A minibinder against a response regulator receiver protein

The binder covered a mostly helical face of a response regulator receiver protein from Bacillota. Alanine, leucine, threonine and aromatic side chains lay among acidic and basic ones on this surface, with arginine-bearing loops at its edges. The effects described here come from computed structures and outcomes, not measurements, and real binding may differ.

Target sequence: MTKNIALCGIEEELVSTLEHCGEFRLLRFGDEPERRGDVKLAYFLRDGPPVAFAIVGYPGAKGLTACDYLRTQNRALPILWLCSRREFEPEAKRIGVTFYGTGPPNTEQTIQGILKTIHTRVSEGGTT

Starting binder, 84 residues: NRPLKYTKKELKKKLKKIKKEVKKLEGKKLTKKDKEEFFAQLYVLGLDAMNDQPDEFVKRVVKEHVQSPKGTLVLINYFERRLN

In silico complex, binder last:
């Protein structure tokens, strides 16, 4: 069974790379003039098919408040936040999201770190 | 943690008042004066709403949001959530 991974605010290049891995169904939630991607994802989590994992790619304070909103709307969803600014990590921990602050998000090391995190969290969720 | 300047009830009331003012500006660009005034008000409230975080971190969070009416509303809602 292919698991759904939500991508919120994730750049096209990273989406393409993750699609190339072929293991997951990727659902994209980008910003629109009328509605932010995090709001669209929150509605989808309520009414749509199950989502095993979410990745938030908004940098800085925008990513912080997006993660906080998503956590308020769904307490169990595993969330990985891609943010290179380490001063945000303590607040990310309070919110209950995984902070990925090492390196630029488009490097091979970052891609492998993302995949490892997804596999860990999806495997744990899939067995229980 | 910093000592609180306001009670939770006072904070919520002040946030609600600012939210009403920001909603009047939806769809418009904030002037430099608007940004400065919203920053000054929301930074003070943010020091309480995020009293477990360093002053400079609160300053950055506020500054990065008060660049548009939409961003300012997101910040106010975040502070309100933190108070609950």

The binder used its third and fourth helices and the loop before helix 3. Helix 3 faced the target's Ala61, Leu64, Arg85, Glu87 and Phe88, while helix 4 ran past its Arg36, Thr65, Asp68, Tyr69, Glu91 and Arg94. All mutations were in the binder, and each mutant was compared with the template, the best design up to that point.

1. The first mutant carried Gln53 to Asn, Glu64 to Met and Val74 to Asp, and the verdict was a large predicted loss. In the template, loop residue Gln53 hydrogen-bonded to the target's Glu91, and Val74 on helix 4 lay against its Arg36 and Thr65. Glu64 on helix 3 paired with target Arg85 and hydrogen-bonded to the backbone of Ala61, roles that methionine is poorly equipped for. The mutant could not be placed reliably, so its contacts were unknown.

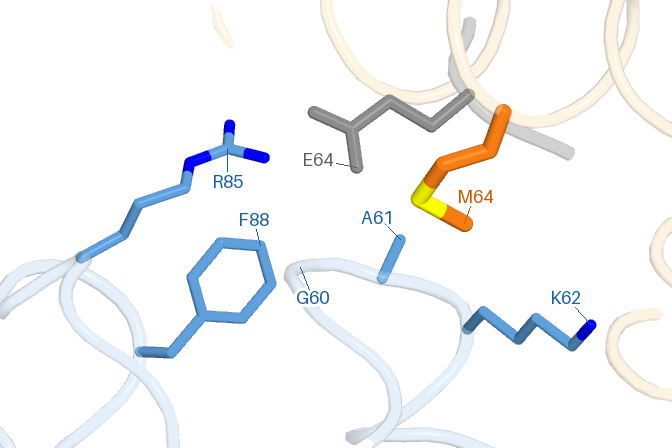
Glu64 to Met, laid onto the template's pose near Ala61 and Arg85, with the old side chain gray, the new one orange and target residues blue. Each close-up shows one of several predicted models, with close polar atoms joined by dashes; only those that persist from model to model count as bonds in the text.

2. Here Gln53 to Lys, Arg60 to Tyr and Arg81 to Gln sharply lowered predicted binding. Arg60 on helix 3 had formed a salt bridge with the target's Glu87, and Arg81 on helix 4 another with Asp68, while also resting on Tyr69 and Thr72. Neutral replacements could keep neither bridge, which may explain why no dependable pose emerged, though the lysine could also have contributed.

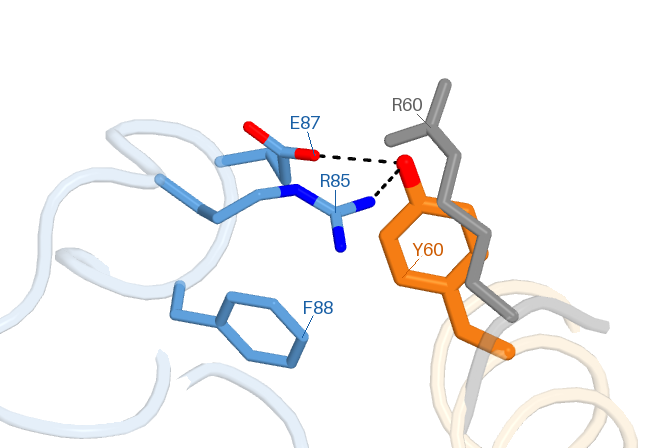
Arg60 to Tyr beside the target's Arg85, Glu87 and Phe88.

3. The mutant with Val74 to Glu, Arg81 to Glu and Arg82 to His was predicted to engage the target far less strongly than the template. On helix 4, Arg81 and Arg82 had paired with the target's Asp68 and Glu91. Glutamate at 81 would set acid against acid, and histidine is shorter than arginine and mostly uncharged. The pose was uncertain, so this explanation remained an inference.

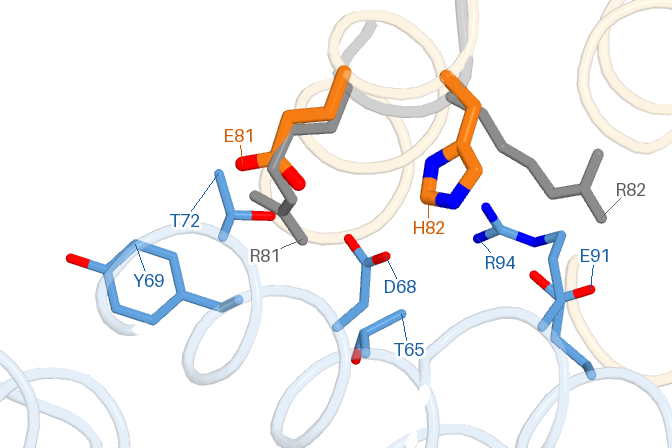
Arg81 to Glu and Arg82 to His, laid onto the template's pose near Asp68, Tyr69, Glu91 and Arg94.

4. For Glu64 to Ala with Tyr78 to Arg, the prediction was a heavy loss. Tyr78 on helix 4 had packed against the target's Thr65 and Asp68 and hydrogen-bonded to Glu91. Arginine might seem suited to those acids, but it lacks the ring, and alanine at 64 offered no polar side chain. No convincing complex was found.

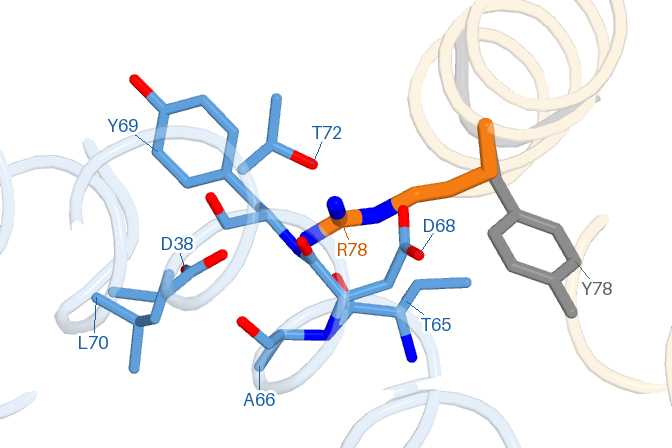
Tyr78 to Arg, laid onto the template's pose near Thr65, Asp68 and Tyr69.

5. Here Phe57 to Asn, Glu64 to Asp and His65 to Ser, all on helix 3, greatly weakened modelled binding. Phe57 had covered the target's Leu64, Glu87, Phe88 and Glu91, and His65 had touched Ala61 and Thr65, hydrogen-bonding to both. The mutant had no reliable placement. Its shorter polar side chains probably gave up both reach and packing surface.

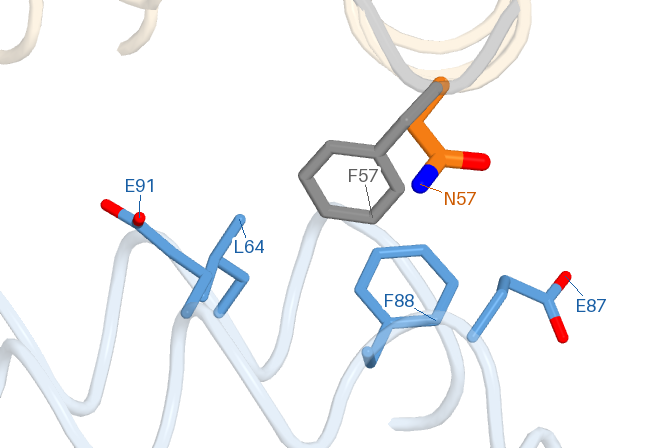
Phe57 to Asn, laid onto the template's pose near Leu64, Glu87, Phe88 and Glu91.

6. The mutant combining Phe57 to Tyr and Arg82 to Phe was expected to bind much less strongly than the template. Tyrosine added a hydroxyl to a ring already in contact with the target, and phenylalanine at 82 could not pair with the target's Glu91. With the pose unresolved, either could have been responsible.

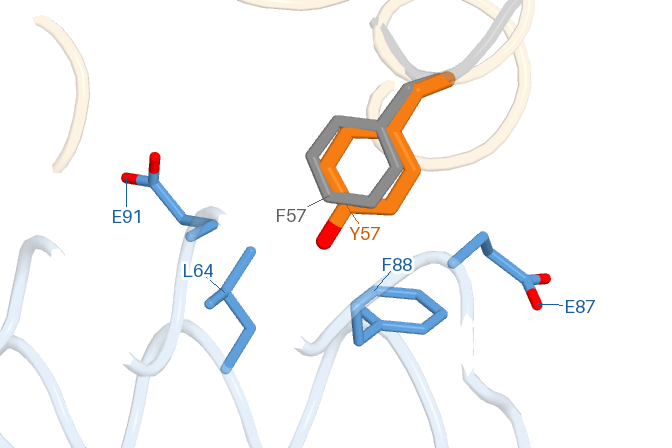
Phe57 to Tyr, laid onto the template's pose near Leu64, Glu87, Phe88 and Glu91.

7. For Phe57 to Val with Asn77 to Gly, the verdict was a predicted gain. Valine kept the packing on the target's Glu87 and Phe88 but gave up Leu64 and Glu91. The binder's Arg60 now packed against target Arg85 and Phe88, and its Val61 against target Ala61, although its Val74 left Thr65. A compact nonpolar side chain may have let helix 3 settle closer. Position 77 on helix 4 made no lasting target contact before or after, but its share could not be separated out. This mutant became the template.

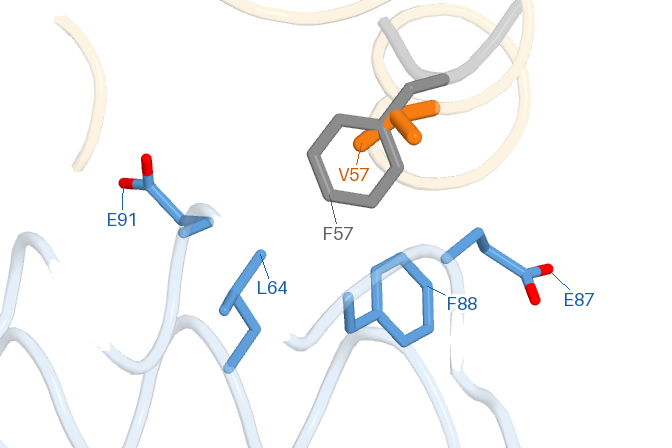
Phe57 to Val beside the target's Leu64, Glu87, Phe88 and Glu91.

8. Here Val57 to Met, Glu64 to Gln and Arg81 to Tyr cut predicted binding severely. Methionine put a longer chain where valine met the target's Glu87 and Phe88, and glutamine removed the charge beside its Ala61. Tyrosine could in principle stack on target Tyr69, but could not replace the salt bridge to Asp68. No trustworthy pose was available to distinguish these effects.

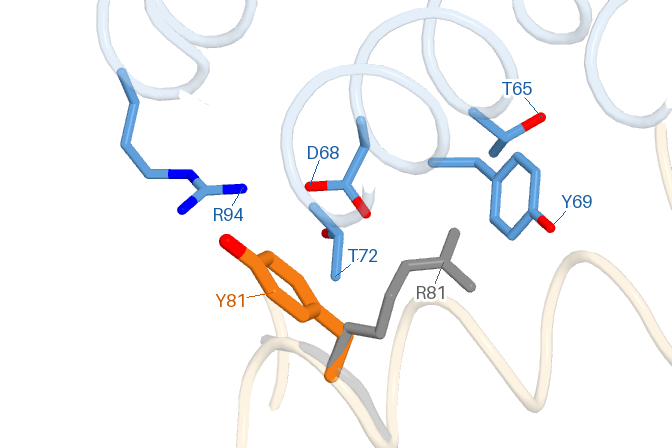
Arg81 to Tyr, laid onto the template's pose near Asp68, Tyr69 and Thr72.

9. The mutant with Val57 to Glu, Glu64 to Gln and Arg81 to Leu was modelled as binding far more weakly than the template. Its placement was also doubtful. Glutamate at 57 would face the target's Glu87, a likely repulsion, while leucine at 81 might preserve some packing on Tyr69 but would leave Asp68 unpaired.

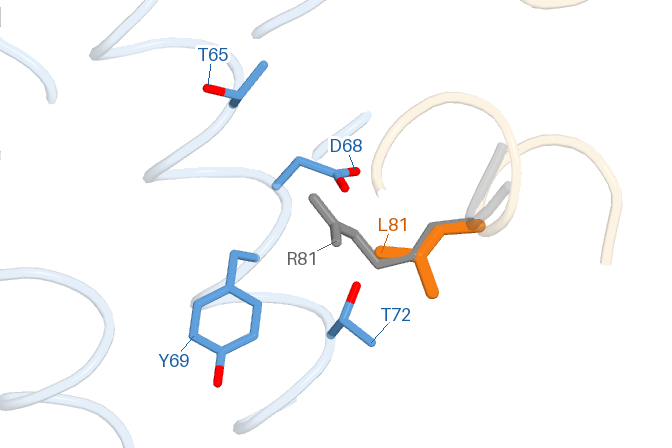
Arg81 to Leu, laid onto the template's pose near Asp68, Tyr69 and Thr72.

10. Val74 to Leu with Arg82 to Glu came out as a large predicted loss. Leucine added bulk where valine touched the target's Arg36. Arg82 had bridged to target Glu91 while lying against the like-charged Arg94, so reversing its charge could have exchanged one partner for the other. The lack of a credible pose gave that idea no support, though leucine may have shared the blame.

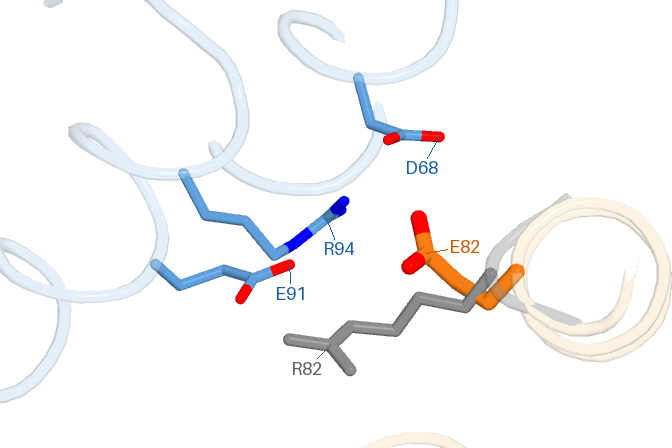
Arg82 to Glu, laid onto the template's pose near Asp68, Glu91 and Arg94.

11. Here Gln53 to Leu and His65 to Thr lowered expected binding by a wide margin. In this template Gln53 packed on the target's Glu91, while His65 lay against its Ala61 and hydrogen-bonded to its Thr65. The binder's new threonine may have been too short to do the same, but the mutant was not placed with any certainty.

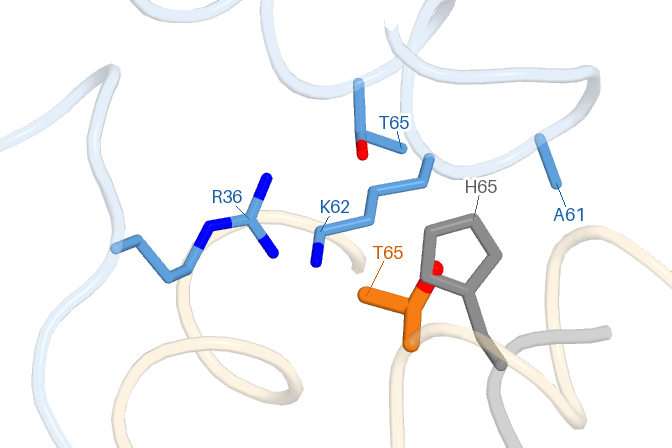
His65 to Thr beside the target's Ala61, Lys62 and Thr65.

12. The mutant carrying Gln53 to Phe and Val61 to Leu was predicted to hold the target much more weakly than the template. Phe53 only grazed the target's Glu91, and Leu61 on helix 3 kept valine's contact with target Ala61. The binder shifted, taking its Val57 off Glu87 and its Arg60 out of packing with Arg85. The added bulk may have displaced helix 3.

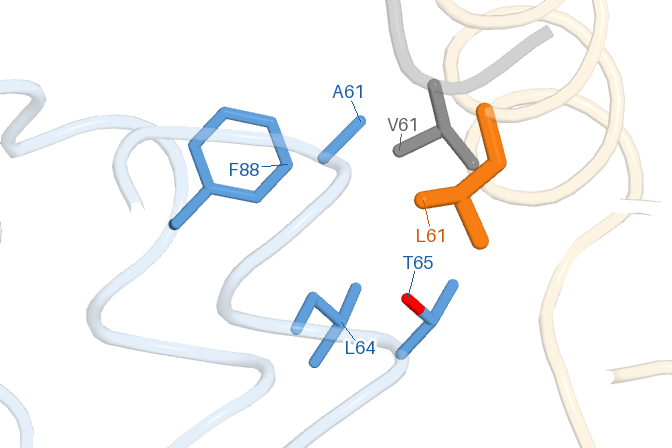
Val61 to Leu beside the target's Ala61, Leu64, Thr65 and Phe88.

13. For Val74 to Gln with Tyr78 to Asn, the computed verdict was a steep loss. Glutamine replaced a small nonpolar contact with the target's Arg36. Asparagine was probably too short to cover target Thr65 and Asp68 and still reach Glu91, as tyrosine had. No well-defined complex resulted.

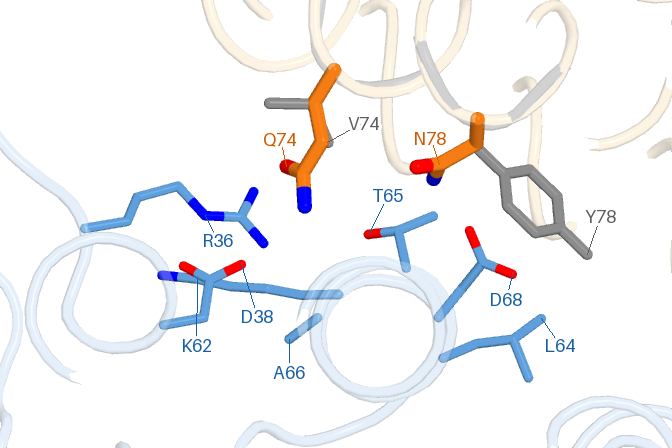
Tyr78 to Asn and Val74 to Gln, laid onto the template's pose near Arg36, Thr65 and Asp68.

14. Here Lys19 to Arg, Gln53 to Leu and Arg60 to Thr raised predicted binding. Position 19 on helix 1 had no persistent target contact either way, and Leu53 packed on the target's Glu91 as glutamine had. Thr60 only brushed target Ala61, Arg85 and Phe88, giving up the Glu87 salt bridge but also removing a positive charge beside Arg85. The binder's Val74 regained target Thr65, and its Tyr78 reached Leu64. A small neutral residue at 60 may have allowed a closer fit, though no mutation was isolated. Leucine's presence here also pointed to His65 to Thr as the likelier problem in mutant 11. This became the new template.

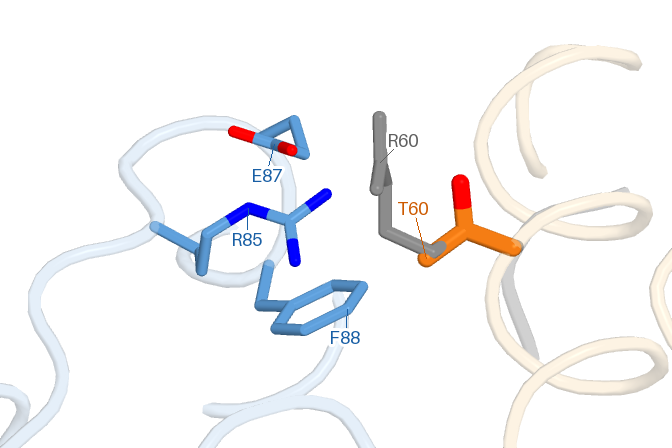
Arg60 to Thr beside the target's Arg85, Glu87 and Phe88.

15. The mutant with Leu53 to Phe, Val61 to Ile and Tyr78 to Ile was expected to engage the target far less strongly than the template. Ile78 touched only the target's Thr65 and lost the hydrogen bond to Glu91. The pose shifted, with Phe53 moving onto target Leu64 and Asp68, where tyrosine had been, and Ile61 exchanging Phe88 for Thr65. The binder's Val57 left Glu87 and Phe88 for Glu91. A new salt bridge from its Asp52 to target Arg94 apparently did not compensate.

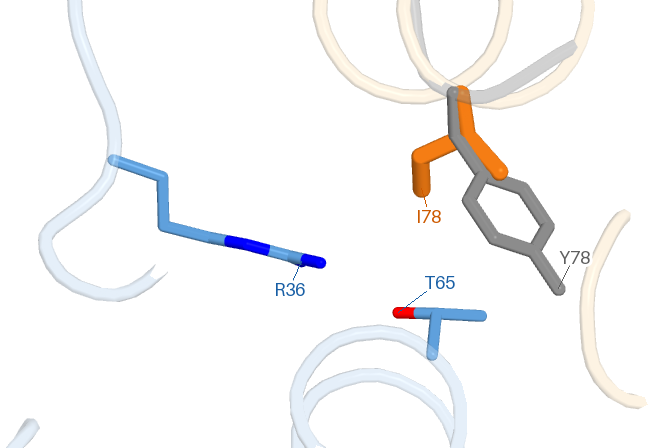
Tyr78 to Ile near Arg36 and Thr65, with the old binder laid onto the new pose.

16. Val57 to Ile with Glu64 to Asn gave a large predicted loss. Isoleucine kept valine's contacts with the target's Glu87 and Phe88. Asn64 still touched target Ala61 but lost both the hydrogen bond to its backbone and the salt bridge to Arg85. That made the shorter, uncharged residue at 64 the likelier cause.

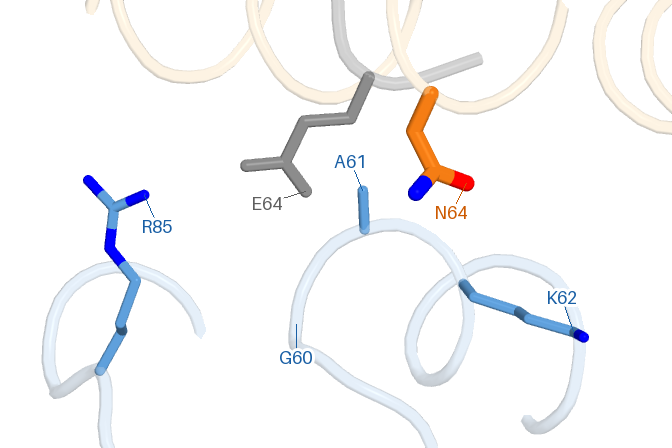
Glu64 to Asn beside the target's Gly60, Ala61, Lys62 and Arg85.

17. Here Val57 to Met, His65 to Trp and Arg82 to Asn strongly reduced modelled binding. Methionine enlarged the side chain facing the target's Phe88, tryptophan may have crowded its Ala61 and Thr65, and asparagine could not form the salt bridge to Glu91. The pose was too uncertain to tell which mattered most.

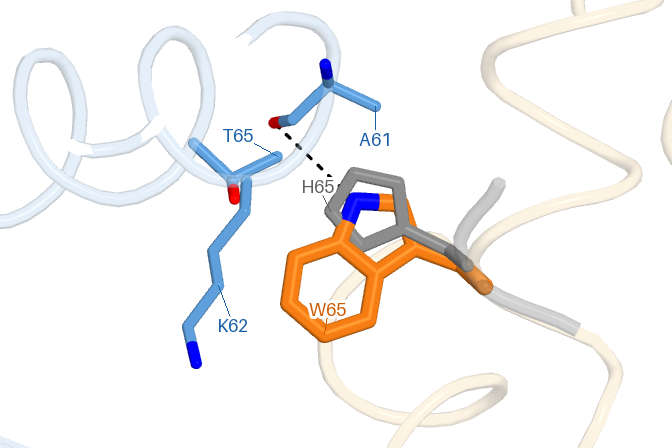
His65 to Trp beside the target's Ala61, Lys62 and Thr65.

The best design was mutant 14, which carried Lys19 to Arg, Gln53 to Leu, Phe57 to Val, Arg60 to Thr and Asn77 to Gly. It was predicted to bind far better than the starting binder, with a confidently modelled interface that also included a hydrogen bond from its Lys70 to the backbone of target Pro33.

Final binder: NRPLKYTKKELKKKLKKIRKEVKKLEGKKLTKKDKEEFFAQLYVLGLDAMNDLPDEVVKTVVKEHVQSPKGTLVLIGYFERRLN

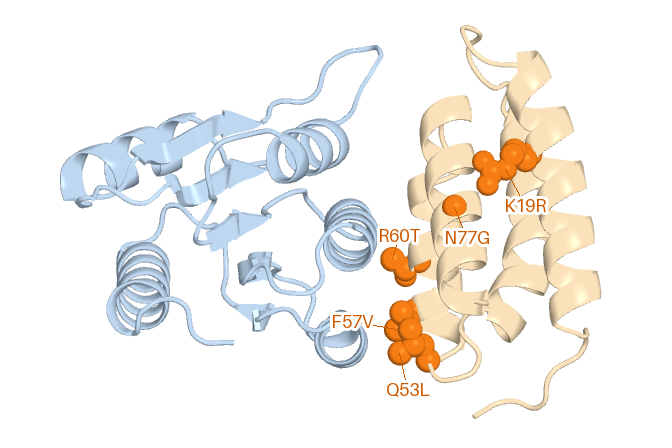
The final complex, with the target pale blue, the binder pale orange and side chains that differ from the start as orange spheres.

Every mutant combined mutations, so the preferences at single positions are inferences. On and just before helix 3, the predictions favor modest side chains: leucine at 53 against the target's Glu91, valines at 57 and 61 against its Phe88, and threonine at 60 near its Arg85. They also favor keeping the binder's Glu64, with the length and charge to reach target Ala61 and Arg85, and its His65, which hydrogen-bonds to target Thr65.

On helix 4, they favor valine at 74 against the target's Arg36 and Thr65, and tyrosine at 78 to cover its Leu64, Thr65 and Asp68 while bonding to Glu91. Arginines at 81 and 82 complete the interface by pairing with target Asp68 and Glu91. The predictions argue against extra bulk at 57 or 61, phenylalanine at 53, acids facing the target's acidic residues, and replacing the binder's Glu64, His65, Val74, Tyr78, Arg81 or Arg82.